# Designing a minibinder for a DinB-like protein

The target is a DinB-like domain-containing protein from unclassified Candidatus Rokubacteria: MAEQDEQQKLQGYLRSQGAKLSAEQVRDRIQEASDEFLGVVQGAPEALVRKAPAAGEWSLAEVLDHVVFTLERITGVIGGLVAGRKPPAPLEIGATSGIAGLPWRDLLTRLSRSQAALSTLLTANHHEPHVDLRVPEGDFGELNWKEYALILRLHYKDHAGQARKTLEAFGPGGSKK

The starting binder has 68 residues: MELSPEERRRKILEEQKDDYEELRELFPGEDPESFPFSTKESSGYSVRFFLRALLQDLQDIEEFIRKQ

The predicted pose of the binder on its target:
């Protein structure tokens, strides 16, 4: 009961926002969330980026790996949909790109480059081609490409909060306990 | 000219004030601190994590209004 209600709330929000916002407004919302996430992680001491704040929790490098994976996957889906193509069967959600071991600077660079590619794609498609085309995305229902883009905004915002909490666990008075 | 991160955030918060009533209806009293973050055993990509992000939006809008 609560799970279906939560799904309907999110699906309704995405539909409402996708209908209301222009592609350029969606791009700006994602960029703001990306700036927030980067603002948190760019300040991380490199010595800490591979430390888990507690057993079972993601390190910052693992969070960044996952954020890059999701950004690149959804950008690929958006790229197909704006061209009028339905994606193949979806890959498993929540996976990583396996890049957490790269130098921290290279992870940050990859994120910035992939975010720039998304922004370019959304700008090029400001005339909103093929917004009637929808494909299933698991518990999120059937989404058009603007709604897929709005998921990326929420994804960035969620992981910015996670990254912030992780860093607080390592700061003064926030030593791993 | 590209907006600074601070200018973009302010512009978006001004736009989001129009969304406040919709968000308040979705979350009449929920607290984002009651929603956990993902772990290695979870996907990091789920409805509950994104609803928490929307609750944070609601708090950010309320703070923005209060500071005006």

The binder's first helix runs along the target from K9 to D35. Its connecting loop passes target W58 and Q162, and its second helix covers a hydrophobic patch around target L10, F140 and L154. All structures and binding outcomes here come from computation rather than experiment.

Each mutant is built on, and compared with, the best design so far.

## Mutant 1

Problem: Binder I12 rests against target D28, R29 and E32, and L26 against target K9 and Y13; the loop's T39 and S43 make only glancing contact. Is binding diminished in the I12->E, L26->Y, T39->S, S43->T mutant?

Solution: Yes, predicted binding is greatly diminished. E12 only grazes target R29, and Y26 loses target Y13 and a backbone hydrogen bond. A carboxylate probably sits poorly between two target acids.

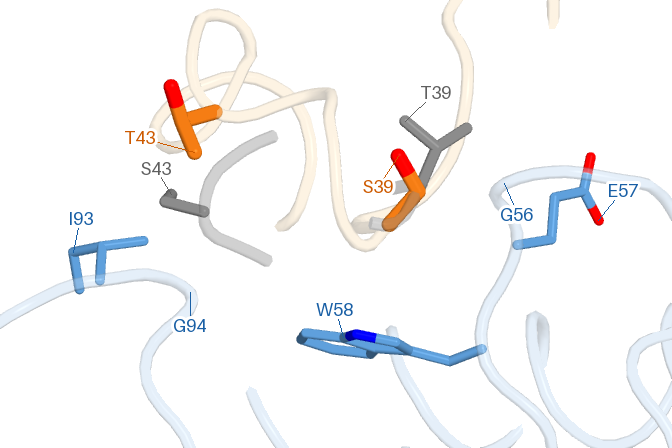
S43->T and T39->S near target W58 and I93, with old side chains gray, new ones orange and target residues blue. The close-ups each come from a single predicted structure, whose polar contacts are dashed; the discussion ignores those that don't recur across predictions.

## Mutant 2

Problem: Binder F37 touches target G161 and K165, S43 skims target H66, and F49 meets target D158. True or false: F37->N, S43->L and F49->Y weaken binding.

Solution: False; predicted binding barely shifts, and the starting design stays. L43 gains packing against target W58 and G94, perhaps offsetting reduced contact at the other two positions.

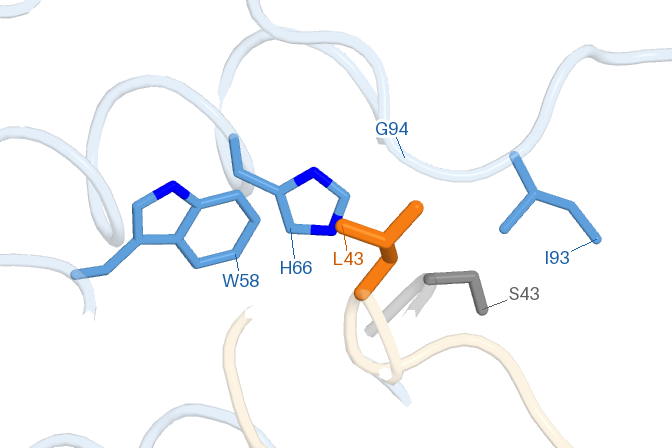
S43->L with target W58, H66, I93 and G94.

## Mutant 3

Problem: Binder I12 contacts target D28, R29 and E32, Q16 brushes target R29 and R153, and E41 has no lasting partner. What are I12->V, Q16->M and E41->P likely to do to binding?

Solution: Enhance it, the prediction says, so all three carry forward. V12 keeps the same partners, M16 packs against target R29 and R153, and P41 meets target W58. Methionine plausibly suits the arginines' hydrocarbon stems, and proline the tryptophan ring.

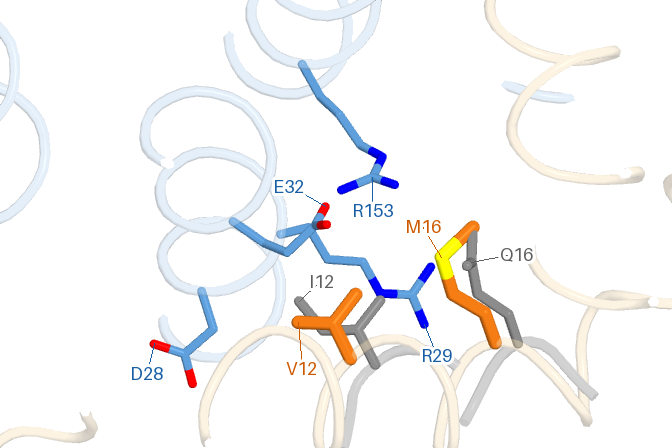
I12->V and Q16->M with target D28, R29, E32 and R153.

## Mutant 4

Problem: Binder E22 contacts target Y13 and S16, F37 and F49 both touch target D158, and K40 grazes target W58. How would E22->M, F37->Q, K40->G and F49->L change the interaction?

Solution: They are predicted to strengthen it, and all are kept. M22 retains target Y13, L49 retains target D158, and Q37 meets target G161 and K165. Binder T39 gains a backbone hydrogen bond to target Q162. Glycine may let the loop settle, though no mutation is tested alone.

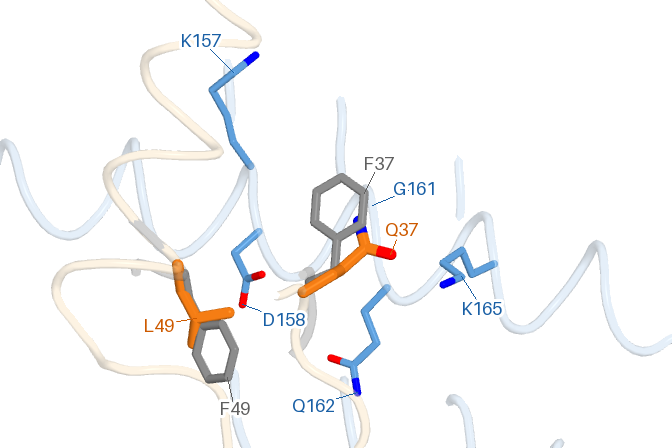
F37->Q and F49->L with target D158, G161 and K165.

## Mutant 5

Problem: Binder E15 skims target Q25 and R29, S38 hydrogen-bonds to target D158, and L51 lies against target E6, K9 and L10. Do E15->H, S38->Q and L51->Y cost us anything?

Solution: Yes, predicted binding drops. Q38 bonds to target H66, H159 and Q162 instead, while binder T39 and Y45 lose hydrogen bonds and Y51 leaves target L10. The larger side chains may disturb a close fit.

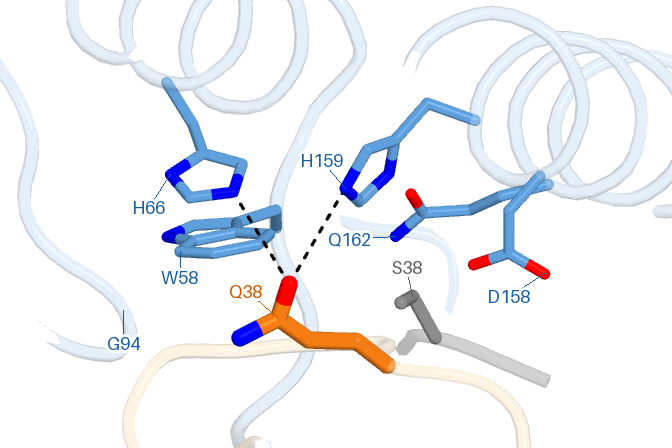
S38->Q with target H66, D158, H159 and Q162.

## Mutant 6

Problem: Binder P5 touches target D35, L51 target E6, K9 and L10, and L54 target Y13 and L154. What's the verdict on P5->E, L51->E and L54->Q?

Solution: Unfavourable, with weaker predicted binding. The new glutamates face target D35 and E6, and Q54 loses target L154. Charge repulsion and reduced hydrophobic packing are likely causes.

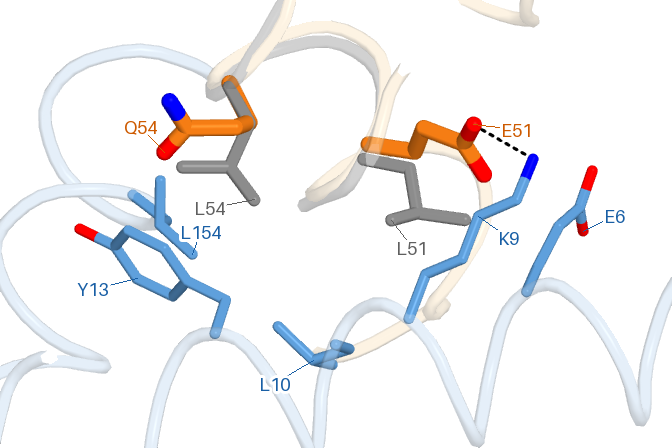
L51->E and L54->Q with target E6, L10, Y13 and L154.

## Mutant 7

Problem: Binder R8 forms a salt bridge with target D35, as D19 does with target K20 and R29; Y45 hydrogen-bonds to target E137. Is binding diminished by R8->T, D19->T and Y45->F?

Solution: Yes, sharply, according to the prediction. Those salt bridges vanish, along with binder R9's bridge to target E32. F45 reaches more hydrophobic surface, including target I74 and I151, but apparently cannot compensate for a loosened first helix.

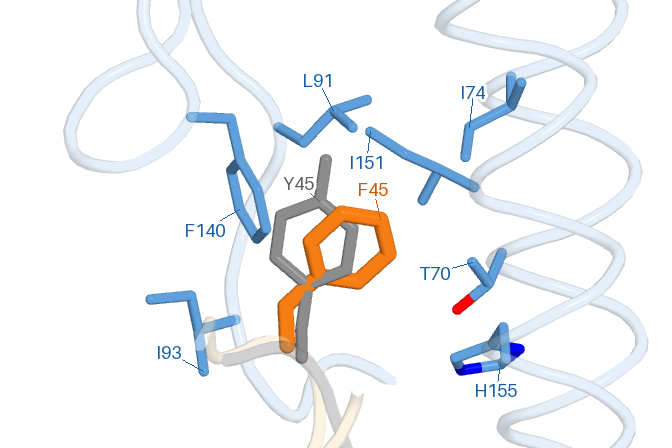
Y45->F with target I74, I93, F140 and I151.

## Mutant 8

Problem: Binder T39 bonds through its backbone to target W58 and Q162, Y45 touches target I93, E137 and F140, and V47 spans target L10, D139 and F140. True or false: T39->S, Y45->S and V47->T make a weaker binder.

Solution: False; computed binding hardly moves, and the mutations are not adopted. S39 preserves the backbone bonds. S45 disengages and T47 keeps only target E6, Q7 and L10; the contacts don't explain why this costs so little.

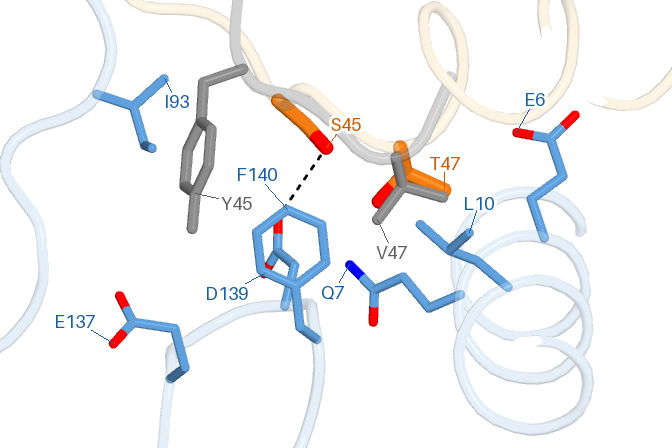
V47->T and Y45->S with target L10, E137 and F140.

## Mutant 9

Problem: Binder M22 touches target Y13, S43 brushes target I93, G44's backbone bonds to target H155, and Y45 contacts target E137 and F140. What are M22->Q, S43->G, G44->A and Y45->S likely to do?

Solution: Likely nothing: predicted binding holds, and the best design so far stays. Binder positions 43 to 45 lose steady contact, but Q22 bonds to target S16 and S46 meets target F140, possibly compensating.

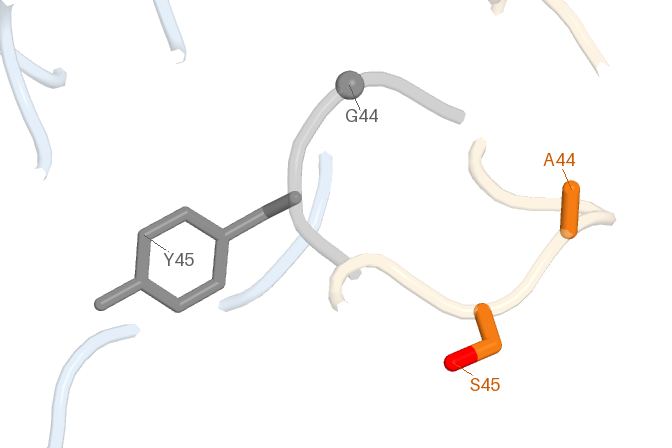
Y45->S and G44->A, with the old binder laid onto the new pose.

## Mutant 10

Problem: Binder E15 grazes target Q25 and R29, P32 has no stable contact, and A53, on the second helix, touches target L154. How would E15->Q, P32->V and A53->V change the interaction?

Solution: They would strengthen it, as modelled, and all carry forward. V53 reaches target K157 and D158 as well as L154, whereas Q15 and V32 gain no partners. Fuller packing at 53 is a plausible reason, although the loop's contacts also shift.

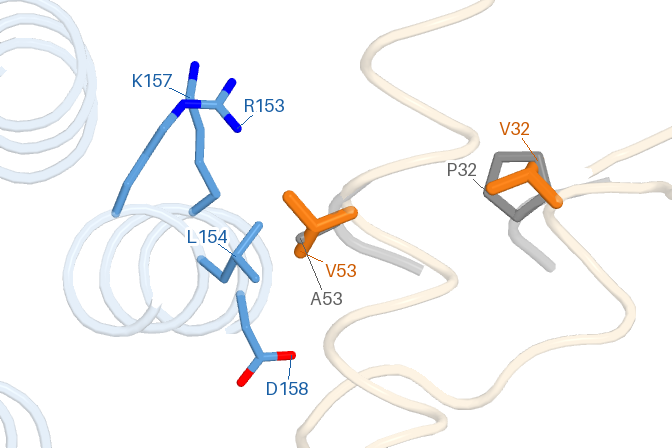
A53->V and P32->V, with target L154, K157 and D158.

## Mutant 11

Problem: Binder M16 leans on target R29, which Q15 only brushes, and Q37 skims target G161 and its neighbours. Do Q15->E, M16->Q and Q37->I cost any binding?

Solution: Yes, the predicted loss is large, and no reliable bound arrangement emerges to explain it. E15 and Q16 both occur in the starting design, which casts suspicion on I37 or the combination.

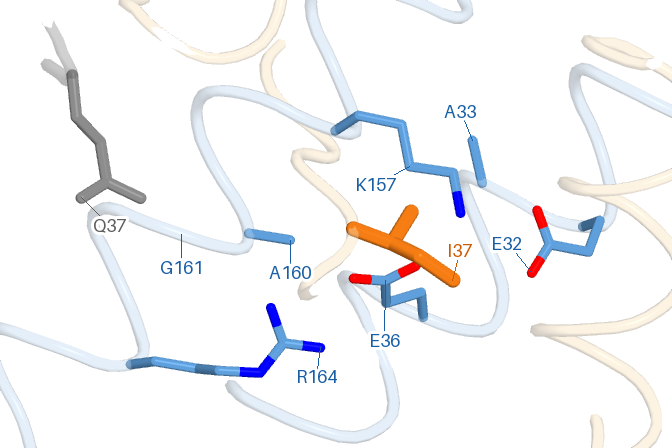
Q37->I laid onto the earlier design's pose, with target K157, G161 and R164.

## Mutant 12

Problem: Binder R8 pairs with target D35, L26 contacts target K9 and Y13, S43's backbone bonds to target histidines, and F50 fills the hydrophobic patch. What's the verdict on R8->K, L26->P, S43->G and F50->L?

Solution: Unfavourable, with far weaker predicted binding. G43 keeps the backbone bonds, but K8 disengages despite its charge, P26 loses its hydrogen bond, and L50 misses target I151 and H155. Shorter side chains and proline's distortion of the helix could both contribute.

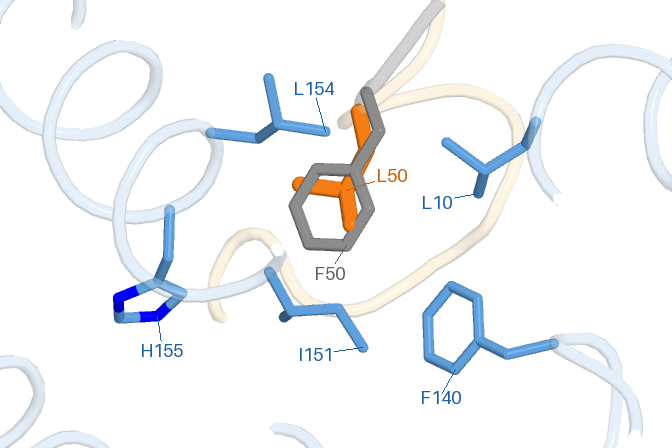
F50->L with target L10, F140, I151, L154 and H155.

## Mutant 13

Problem: Binder R9 and R48 form salt bridges with target E32 and E6, respectively, while M22 and L26 touch target Y13. Is binding diminished by R9->G, M22->R, L26->V and R48->F?

Solution: Yes, computed binding falls steeply. Both bridges disappear, R22 trades its packing for a bond to target S16, and V26 loses a backbone bond. Lost charge pairing probably matters, and glycine may destabilise the first helix.

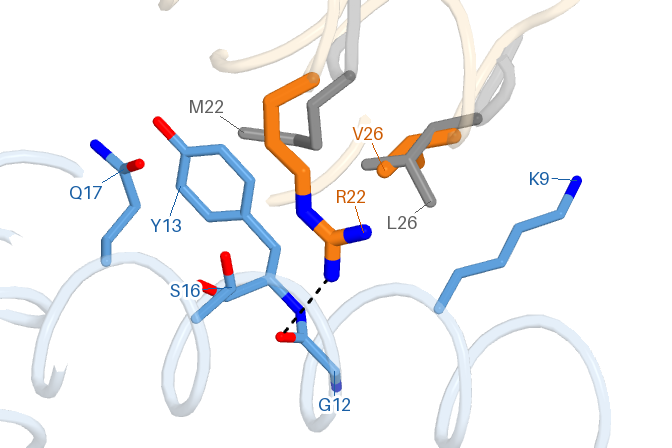
M22->R and L26->V with target K9, Y13 and S16.

## Mutant 14

Problem: Binder R9 pairs with target E32 and K11 with target D28; L23 touches target Y13, and L51 target E6 and L10. True or false: R9->W, K11->L, L23->M and L51->W weaken binding.

Solution: True, it is predicted to become much weaker. W9, L11 and M23 all lack steady contact, and W51 swaps target L10 for M1 and K9. Hydrophobic groups seem poor substitutes for charges facing this acidic stretch.

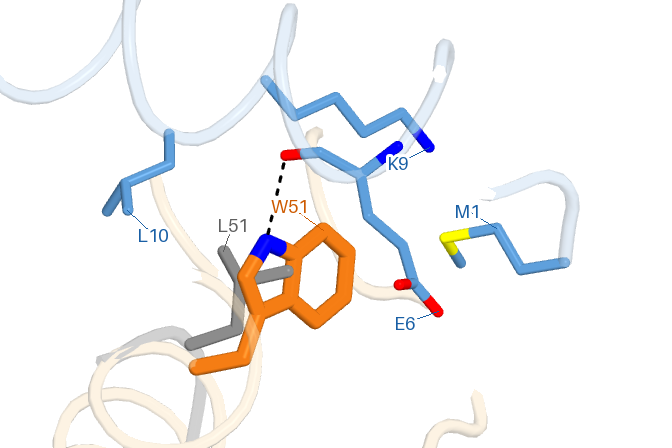
L51->W with target M1, E6, K9 and L10.

## Mutant 15

Problem: Binder T39 now only skims target Q162 and K165, while Y45 and V47 still touch target F140. What are T39->S, Y45->S and V47->T likely to do in this background?

Solution: Likely nothing; predicted binding is about level, and they are not kept. S45 and T47 again shed contacts, perhaps balanced by S39's backbone bonds to target W58 and Q162 and by S46 reaching target F140.

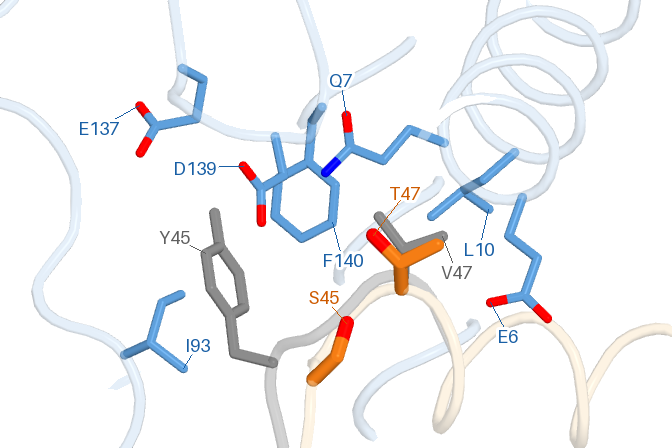
V47->T and Y45->S with target L10, I93 and F140.

## What the target wants

The best design overall is mutant 10, predicted to bind far better than the start. It carries I12->V, E15->Q, Q16->M, E22->M, P32->V, F37->Q, K40->G, E41->P, F49->L and A53->V.

Final sequence: MELSPEERRRKVLEQMKDDYEMLRELFPGEDVESFPQSTGPSSGYSVRLFLRVLLQDLQDIEEFIRKQ

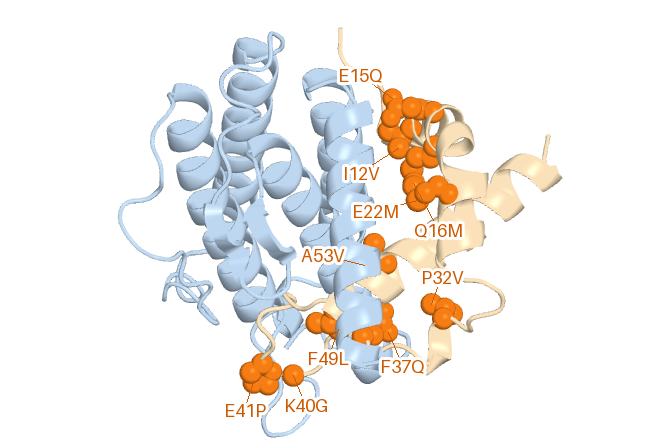
The final complex, with the target pale blue, the binder pale orange and changed side chains as orange spheres.

Because mutations come in groups, individual roles are inferences. On the binder's first helix, the predictions favour complementary charges: R8, R9 and K11 facing target D35, E32 and D28, and D19 facing target K20 and R29. They also favour nonpolar side chains at binder positions 12 and 16, and leucines at 23 and 26 against target Y13.

On the second helix, they favour hydrophobic packing by F50, L51, V53 and L54, with R48 paired to target E6. In the loop, they favour a small hydrogen-bonding S38 and the G40, P41 pair, while positions 43 and 45 tolerate change.

The changes to avoid, by these predictions, are removing the first helix's salt bridges, placing acids beside target acids, and putting bulky aromatics at binder position 51.